The binder covers a helical surface of its target, where acidic and basic side chains surround a few nonpolar ones. The target is the 5-bromo-4-chloroindolyl phosphate hydrolysis protein from Desulfobacteraceae, and the binder is a nanobody of 113 residues. Nothing here is measured: all structures and binding effects are computational predictions.

Target sequence: MKVSWKLNMIISAAVTVGAFLAADRLLEFKWWVDTIIALVFGGIVNQLILQDKKEDHEIEMVPGLTRQEFKESMAIGKDWTRKMDRLAKSLEKSHARIAVDLHDISDMVATLFKNFETDPKDLVTTDARRLINDHLPRAHRFIEAYVTLRQAQRLSDNEQEKLTAMEDKITTIKESFAKHLEGFRNNDFTALAIEGETMETIYNLDI

Starting nanobody: QVQLQESGGGLVQPGGSLRLSCAASGTDLSIGRVGWYRQAPGKERELVASIFRSGYTNYAESVEGRFTISRDNVKNTLYLQMNSLKPEDTAMYYCRDYRTNSWGQGTQVTVSS

This is the structural model for those sequences.
């Protein structure tokens, strides 16, 4: 809940007046001592209790990552895995093996984002930003295109050959997400740089 | 000089529809992530929808199924089609170009009986 600066000022003033009256009544200090005590106490309450309700989304959780950016990243991961699970579910009856692969991909990505949640500093890395802004969106579009083509009512021989090639690339995508998991655990992203160029080639296919 | 200009807001009854537009100059919306945010009075600004370079889209849970983000590369314009509007959708709506971290001035959407 956001607290306006005007409301914060009013609450702080009320606390200050209350502290002055309490000091005067209980401690029998000279009026200027009571005033100093009340101002210090009111300032402490304002600083400790009331000050941080403004603009929480601008506060950095770690260097280079605001609280808002963290929330958005977590939401992207949650939405991505939910959509991938829906794609997998659509193939469970007709193509169970591929459906298992899609669920595995979803589980790997869910694990990546659970790890980001427990260690948010990994989200500021170039590799995490590339994963979220490039690899995840492109992998989903590719797999979505595969699922759409696989479910067409009538498939030519050329389309069947294309589907088989796309299935091989789904295996490559699965291996790429396994490498992301290993890379963040081991802080070694050399394989991901090479895989990123391979993913570019995959997503430039005419579908 | 990057400029983003939103339009298409207005007053609409619950259940109605609006289409927001965000025209861009000085940046190419097709090569990066672009999105719509909204801010209701007294609330934090929140992500409504974004569209990535690949065409992948992401939506806030509260608008999924009702709102559709799209991009016209020829017109360099980002759209938000808002259907089945609810009073809770009342807010100032902003477009954002993530690559340049640029924001528009906003367009007001008010959903009221």

Residues are numbered sequentially along each chain, not by an antibody scheme. At the start, the binder's framework residues Tyr37 and Leu47 rest against target Glu72, while its CDR2 loop reaches from target Asp79 and Lys83 to Pro137 and Arg141. Each design makes a substitution in the incumbent, the best design so far, and is compared with it.

## Design 1: Y59Q

Binder Tyr59, in CDR2, only grazes target Asp79. With Y59Q, the binder is predicted to hold the target far more firmly, and the variant becomes the incumbent.

Gln59 makes a backbone hydrogen bond to Asp79 and a hydrogen bond to target Lys83. Binder Tyr56 loses its contact with Lys83, and binder Asn58 its bond to Asp79. A flexible amide probably suits this charged spot better than a bulky ring.

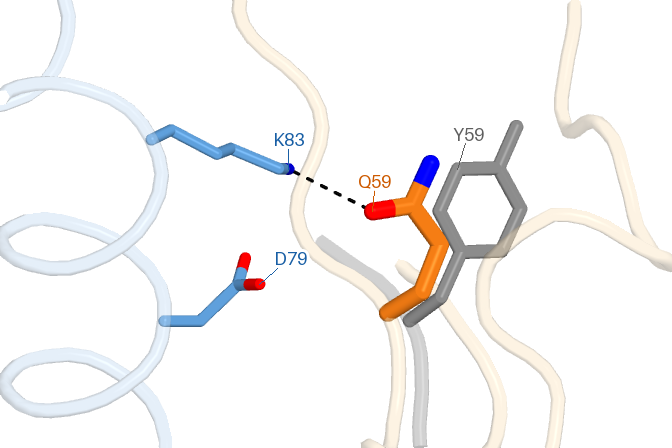
Y59Q is shown with the old side chain in gray, the new one in orange, and target Asp79 and Lys83 in blue. The close-ups each come from a single predicted structure, whose polar contacts are dashed; the discussion ignores those that don't recur across predictions.

## Design 2: F52D

Phe52, in the binder's CDR2, lies against target Asn133 and Pro137. Of the incumbent and the F52D variant, the better predicted binder is the incumbent, by far.

The variant cannot be placed reliably on the target. Aspartate removes a broad nonpolar face and introduces a charge that is probably costly to bury.

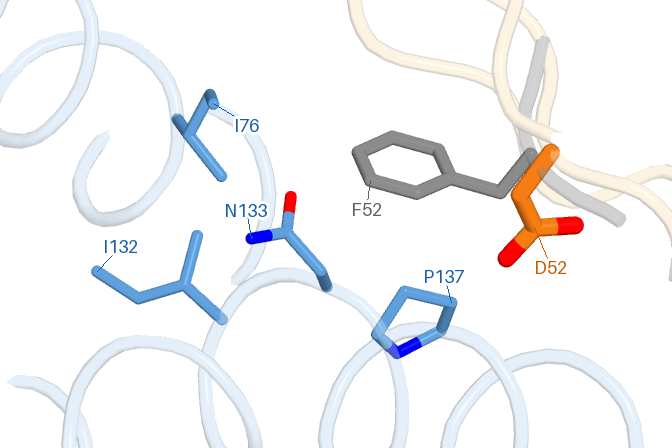
F52D is overlaid on the earlier pose, beside target Ile76, Ile132, Asn133 and Pro137.

## Design 3: R53E

The next CDR2 residue, Arg53, has no lasting contact with the target. The call for R53E is that predicted binding is sharply down.

No dependable binding arrangement emerges. Direct contacts do not explain this, though reversing the charge could alter the loop's shape or its longer-range electrostatics.

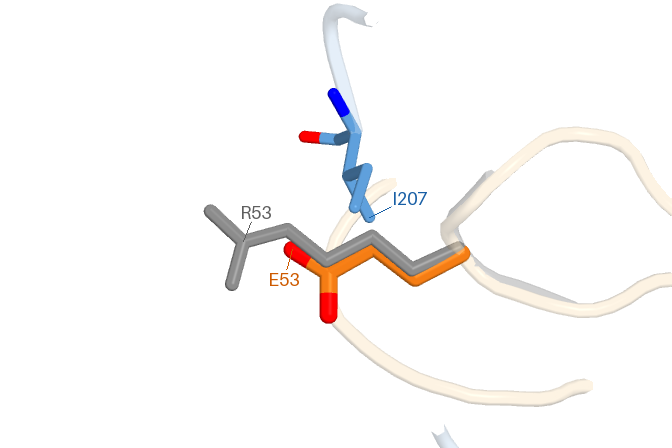
R53E is superimposed on the earlier pose, with target Ile207.

## Design 4: Q59W

Binder Gln59 hydrogen-bonds to target Asp79 and Lys83. With Q59W, the modelled binder holds the target much less firmly.

Trp59 merely brushes those residues, and the bonds are gone. Like the original tyrosine, a large aromatic seems a poor match for this polar site.

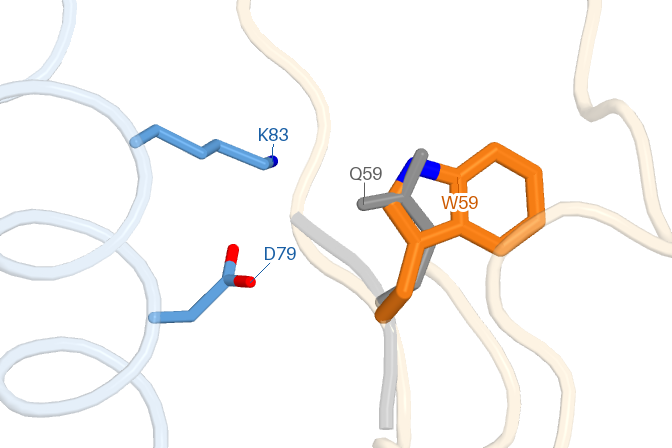
Q59W appears beside target Asp79 and Lys83.

## Design 5: F52Y

This substitution adds a hydroxyl to binder Phe52, the ring resting on target Asn133 and Pro137. Between the incumbent and the F52Y variant, the prediction strongly favors the incumbent.

The variant docks differently, with Tyr52 against target His103, Asp104 and Asp107 and hydrogen-bonded to Asp104. The original site may not accommodate the hydroxyl. New contacts, evidently, need not mean a better design.

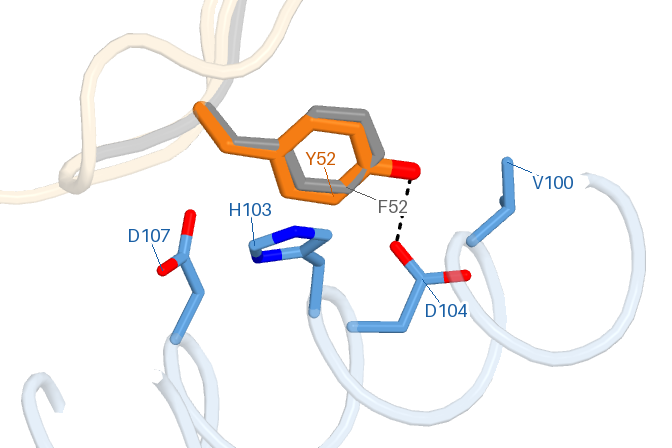
F52Y is shown with the old binder laid onto the new pose, near target Val100, His103, Asp104 and Asp107.

## Design 6: T57D

Binder Thr57, in CDR2, makes a backbone hydrogen bond to target Lys83. For T57D, computed binding is steeply down.

The model finds no convincing placement. An acid might look attractive near a lysine, but target Asp79 lies a helical turn from Lys83 and may repel it.

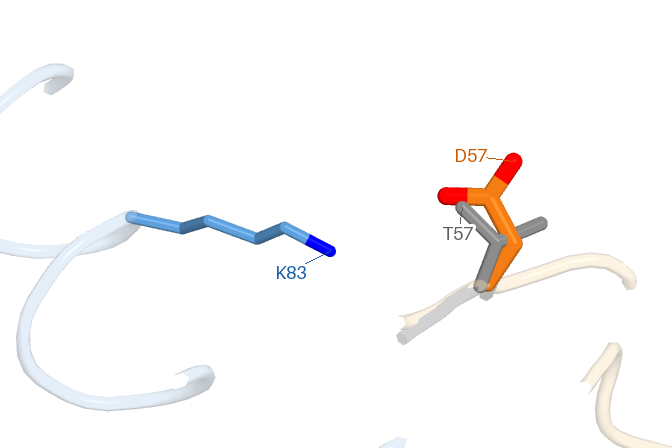
T57D is overlaid on the earlier pose, next to target Lys83.

## Design 7: N58S

In the incumbent, CDR2 residue Asn58 only skims target Ile76, Asp79 and Lys83. With N58S, the binder is expected to hold the target more firmly, so the substitution is carried forward alongside Y59Q.

Ser58 hydrogen-bonds to Asp79. Elsewhere, binder Arg33 gains a hydrogen bond to target Asn133, and binder Phe52 now reaches Ile76. The smaller side chain may let the loop settle closer.

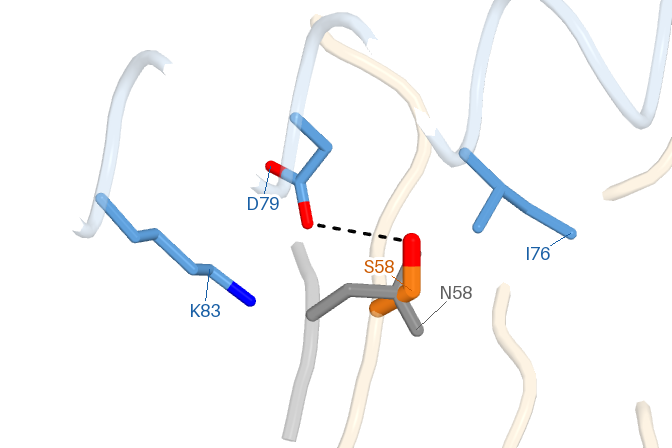
N58S is shown with target Ile76, Asp79 and Lys83.

## Design 8: Y56H

Binder Tyr56, in CDR2, nestles among target Trp80, Pro137, His140 and Arg141. Of the incumbent and the Y56H variant, the incumbent is much the better predicted binder.

The variant's position on the target is uncertain. Histidine is also aromatic, but is probably too small and polar to fill the same space.

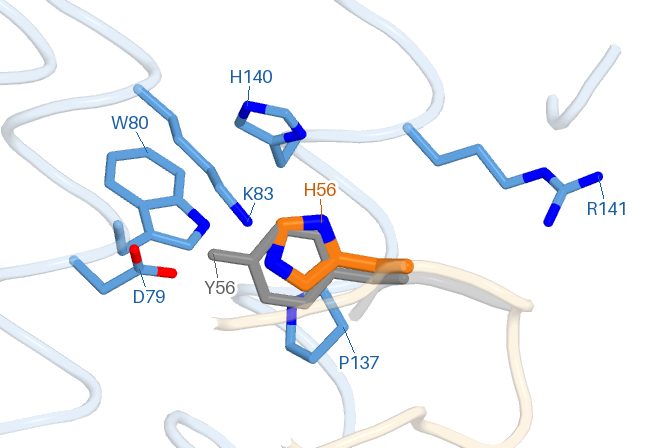
Y56H appears among target Asp79, Trp80, Lys83, Pro137, His140 and Arg141.

## Design 9: F52R

Binder Phe52 now contacts target Ile76 as well as Asn133 and Pro137. The call for F52R is a large drop in predicted binding.

No trustworthy complex results. Since aspartate also fares poorly here, this patch appears to reject charge of either sign.

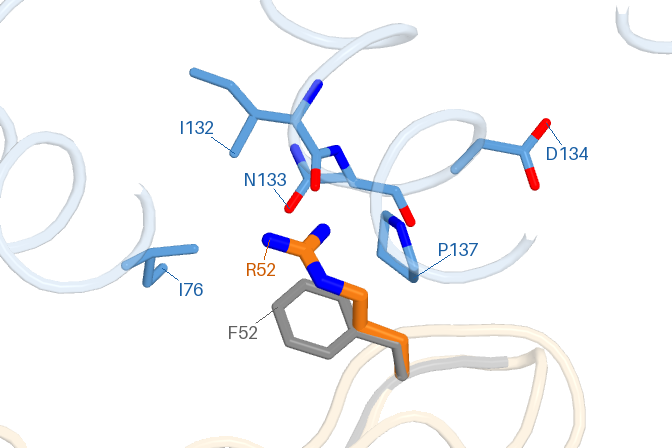
F52R is laid onto the earlier pose, with target Ile76, Ile132, Asn133, Asp134 and Pro137.

## Design 10: Q59W with Ser58

Q59W returns in an incumbent carrying Ser58, where binder Gln59 hydrogen-bonds to target Lys83. With this substitution, the binder is predicted to grip the target far less firmly.

Trp59 makes a backbone hydrogen bond to target Asp79 and leans on Lys83 without bonding to it. In both backgrounds, extra bulk seems unable to replace glutamine's polar interaction.

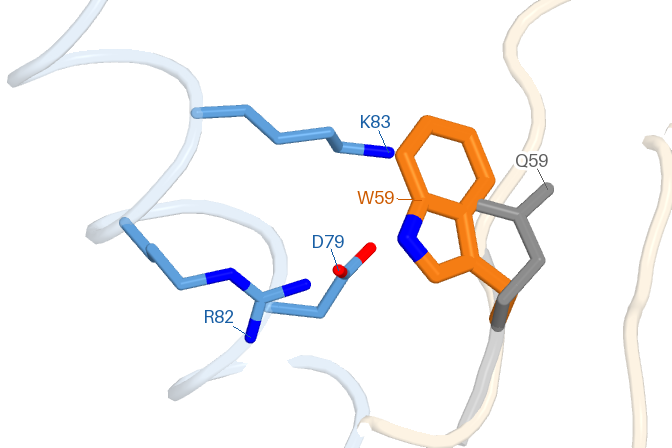
Q59W is shown with target Asp79, Arg82 and Lys83.

## Design 11: T57M

Binder Thr57 still has its backbone hydrogen bond to target Lys83. Between the incumbent and the T57M variant, the better modelled binder is the incumbent.

Met57 keeps the backbone bond, but binder Gln59 loses its hydrogen bond to Lys83. The longer side chain may disturb that neighboring interaction while offering nothing polar in return.

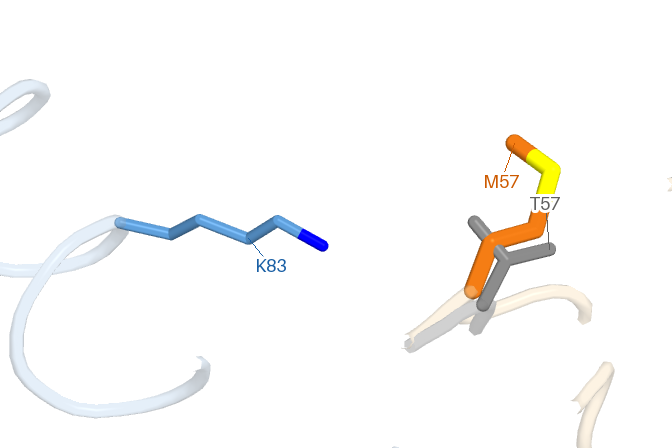
T57M appears next to target Lys83.

## Design 12: R33N

Arg33, in the binder's CDR1, hydrogen-bonds to target Asn133. For R33N, predicted binding is far down.

The variant has no well-defined placement. Asparagine probably lacks the reach to replace arginine, and it also removes a positive charge near target Glu72.

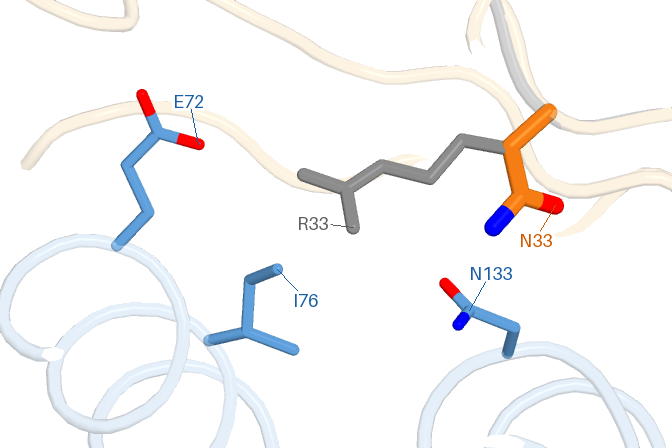
R33N is superimposed on the earlier pose, with target Glu72, Ile76 and Asn133.

## Design 13: Y98V

Tyr98, in the binder's CDR3, makes only glancing contact with target Glu72. With Y98V, the binder is computed to hold the target more firmly, and the variant becomes the incumbent.

Val98 itself has no persistent target contact. However, binder Arg33 gains a salt bridge to Glu72, and binder Glu44 gains one to target Arg67. Binder Arg45 trades its backbone hydrogen bond to target Gln68 for a side-chain one, while binder Ser54 loses contact with target Arg138. Removing the ring may give other residues room to pair.

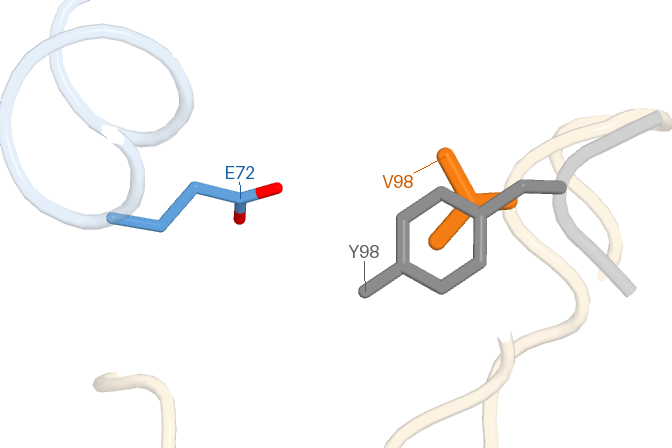
Y98V is shown with target Glu72.

## Design 14: F52L

Binder Phe52 spans target Ile76, Asn133 and Pro137. Of the incumbent and the F52L variant, the incumbent is predicted to bind far better.

Leu52 retains only the Pro137 contact. Binder Trp103 gains contact with target His57, but binder Arg33, Arg45 and Leu47 lose interactions with target Asn133, Gln68 and Ile76, respectively. Nonpolar character alone seems insufficient, and the ring's size and flatness probably matter.

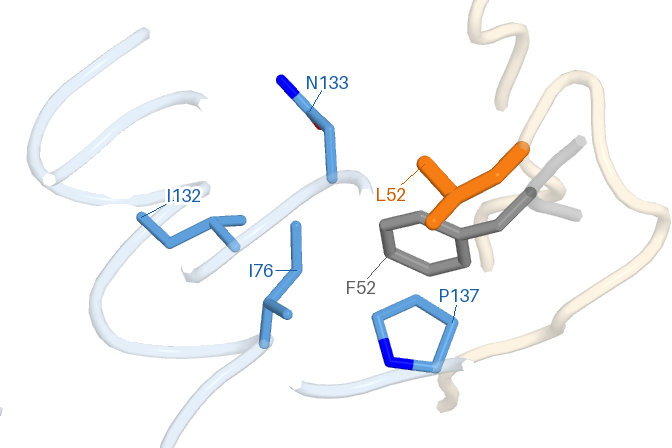
F52L appears beside target Ile76, Ile132, Asn133 and Pro137.

## Design 15: T57R

This substitution puts a positive charge at binder Thr57, the backbone partner of target Lys83. The call for T57R is that predicted binding is about flat, and the incumbent stays.

Arg57 preserves the backbone bond, while binder Gln59 loses its bond to Lys83. Methionine brings the same loss yet fares worse, so that bond cannot be the whole explanation. Arginine's charge may compensate, though no new contact shows it.

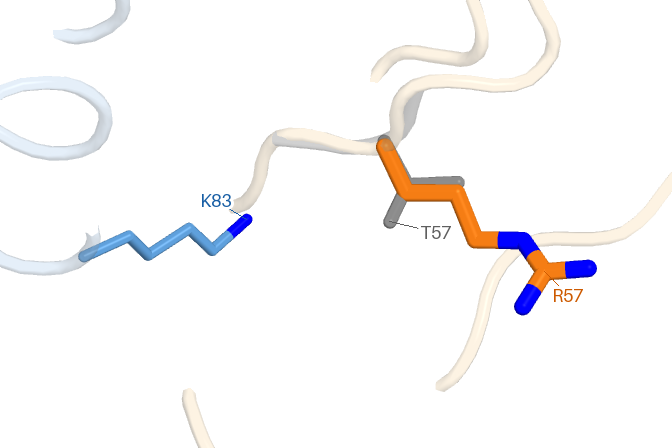
T57R is shown beside target Lys83.

## What the predictions favor

The best design overall is Y59Q + N58S + Y98V, predicted to bind far better than the starting nanobody and with a confidently modelled interface.

Final nanobody: QVQLQESGGGLVQPGGSLRLSCAASGTDLSIGRVGWYRQAPGKERELVASIFRSGYTSQAESVEGRFTISRDNVKNTLYLQMNSLKPEDTAMYYCRDVRTNSWGQGTQVTVSS

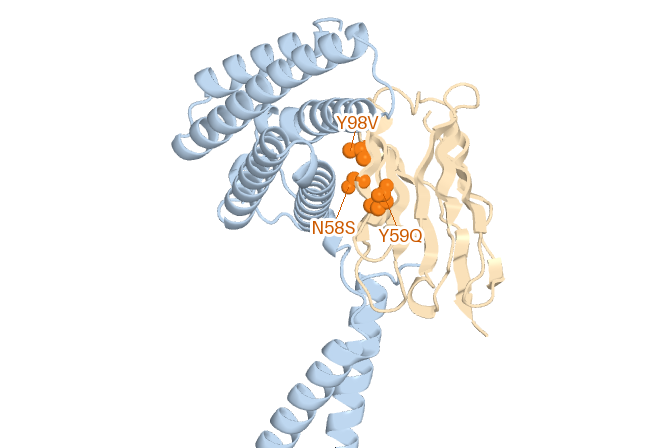
The final complex shows the target in pale blue and the binder in pale orange, with the side chains changed by Y59Q + N58S + Y98V as orange spheres.

The predictions favor an aromatic core in the binder's CDR2: phenylalanine at 52 against target Ile76, Asn133 and Pro137, and tyrosine at 56 against target Trp80, Pro137, His140 and Arg141. Beside it, they favor neutral hydrogen-bonding side chains, with binder Ser58 and Gln59 facing target Asp79 and Lys83.

Complementary charges surround this core. Target Glu72 pairs with binder Arg33 and Arg96 and hydrogen-bonds to binder Tyr37, with valine preferred over tyrosine at nearby binder position 98. Binder Glu44, Glu61 and Glu64 form salt bridges with basic target residues, although no substitution tests them.

On the binder, the predictions argue against replacing Phe52, even with tyrosine or leucine, and against histidine at 56, asparagine at 33, large aromatics at 59, and acids at 53 or 57. Position 57 tolerates arginine but is less well served by methionine.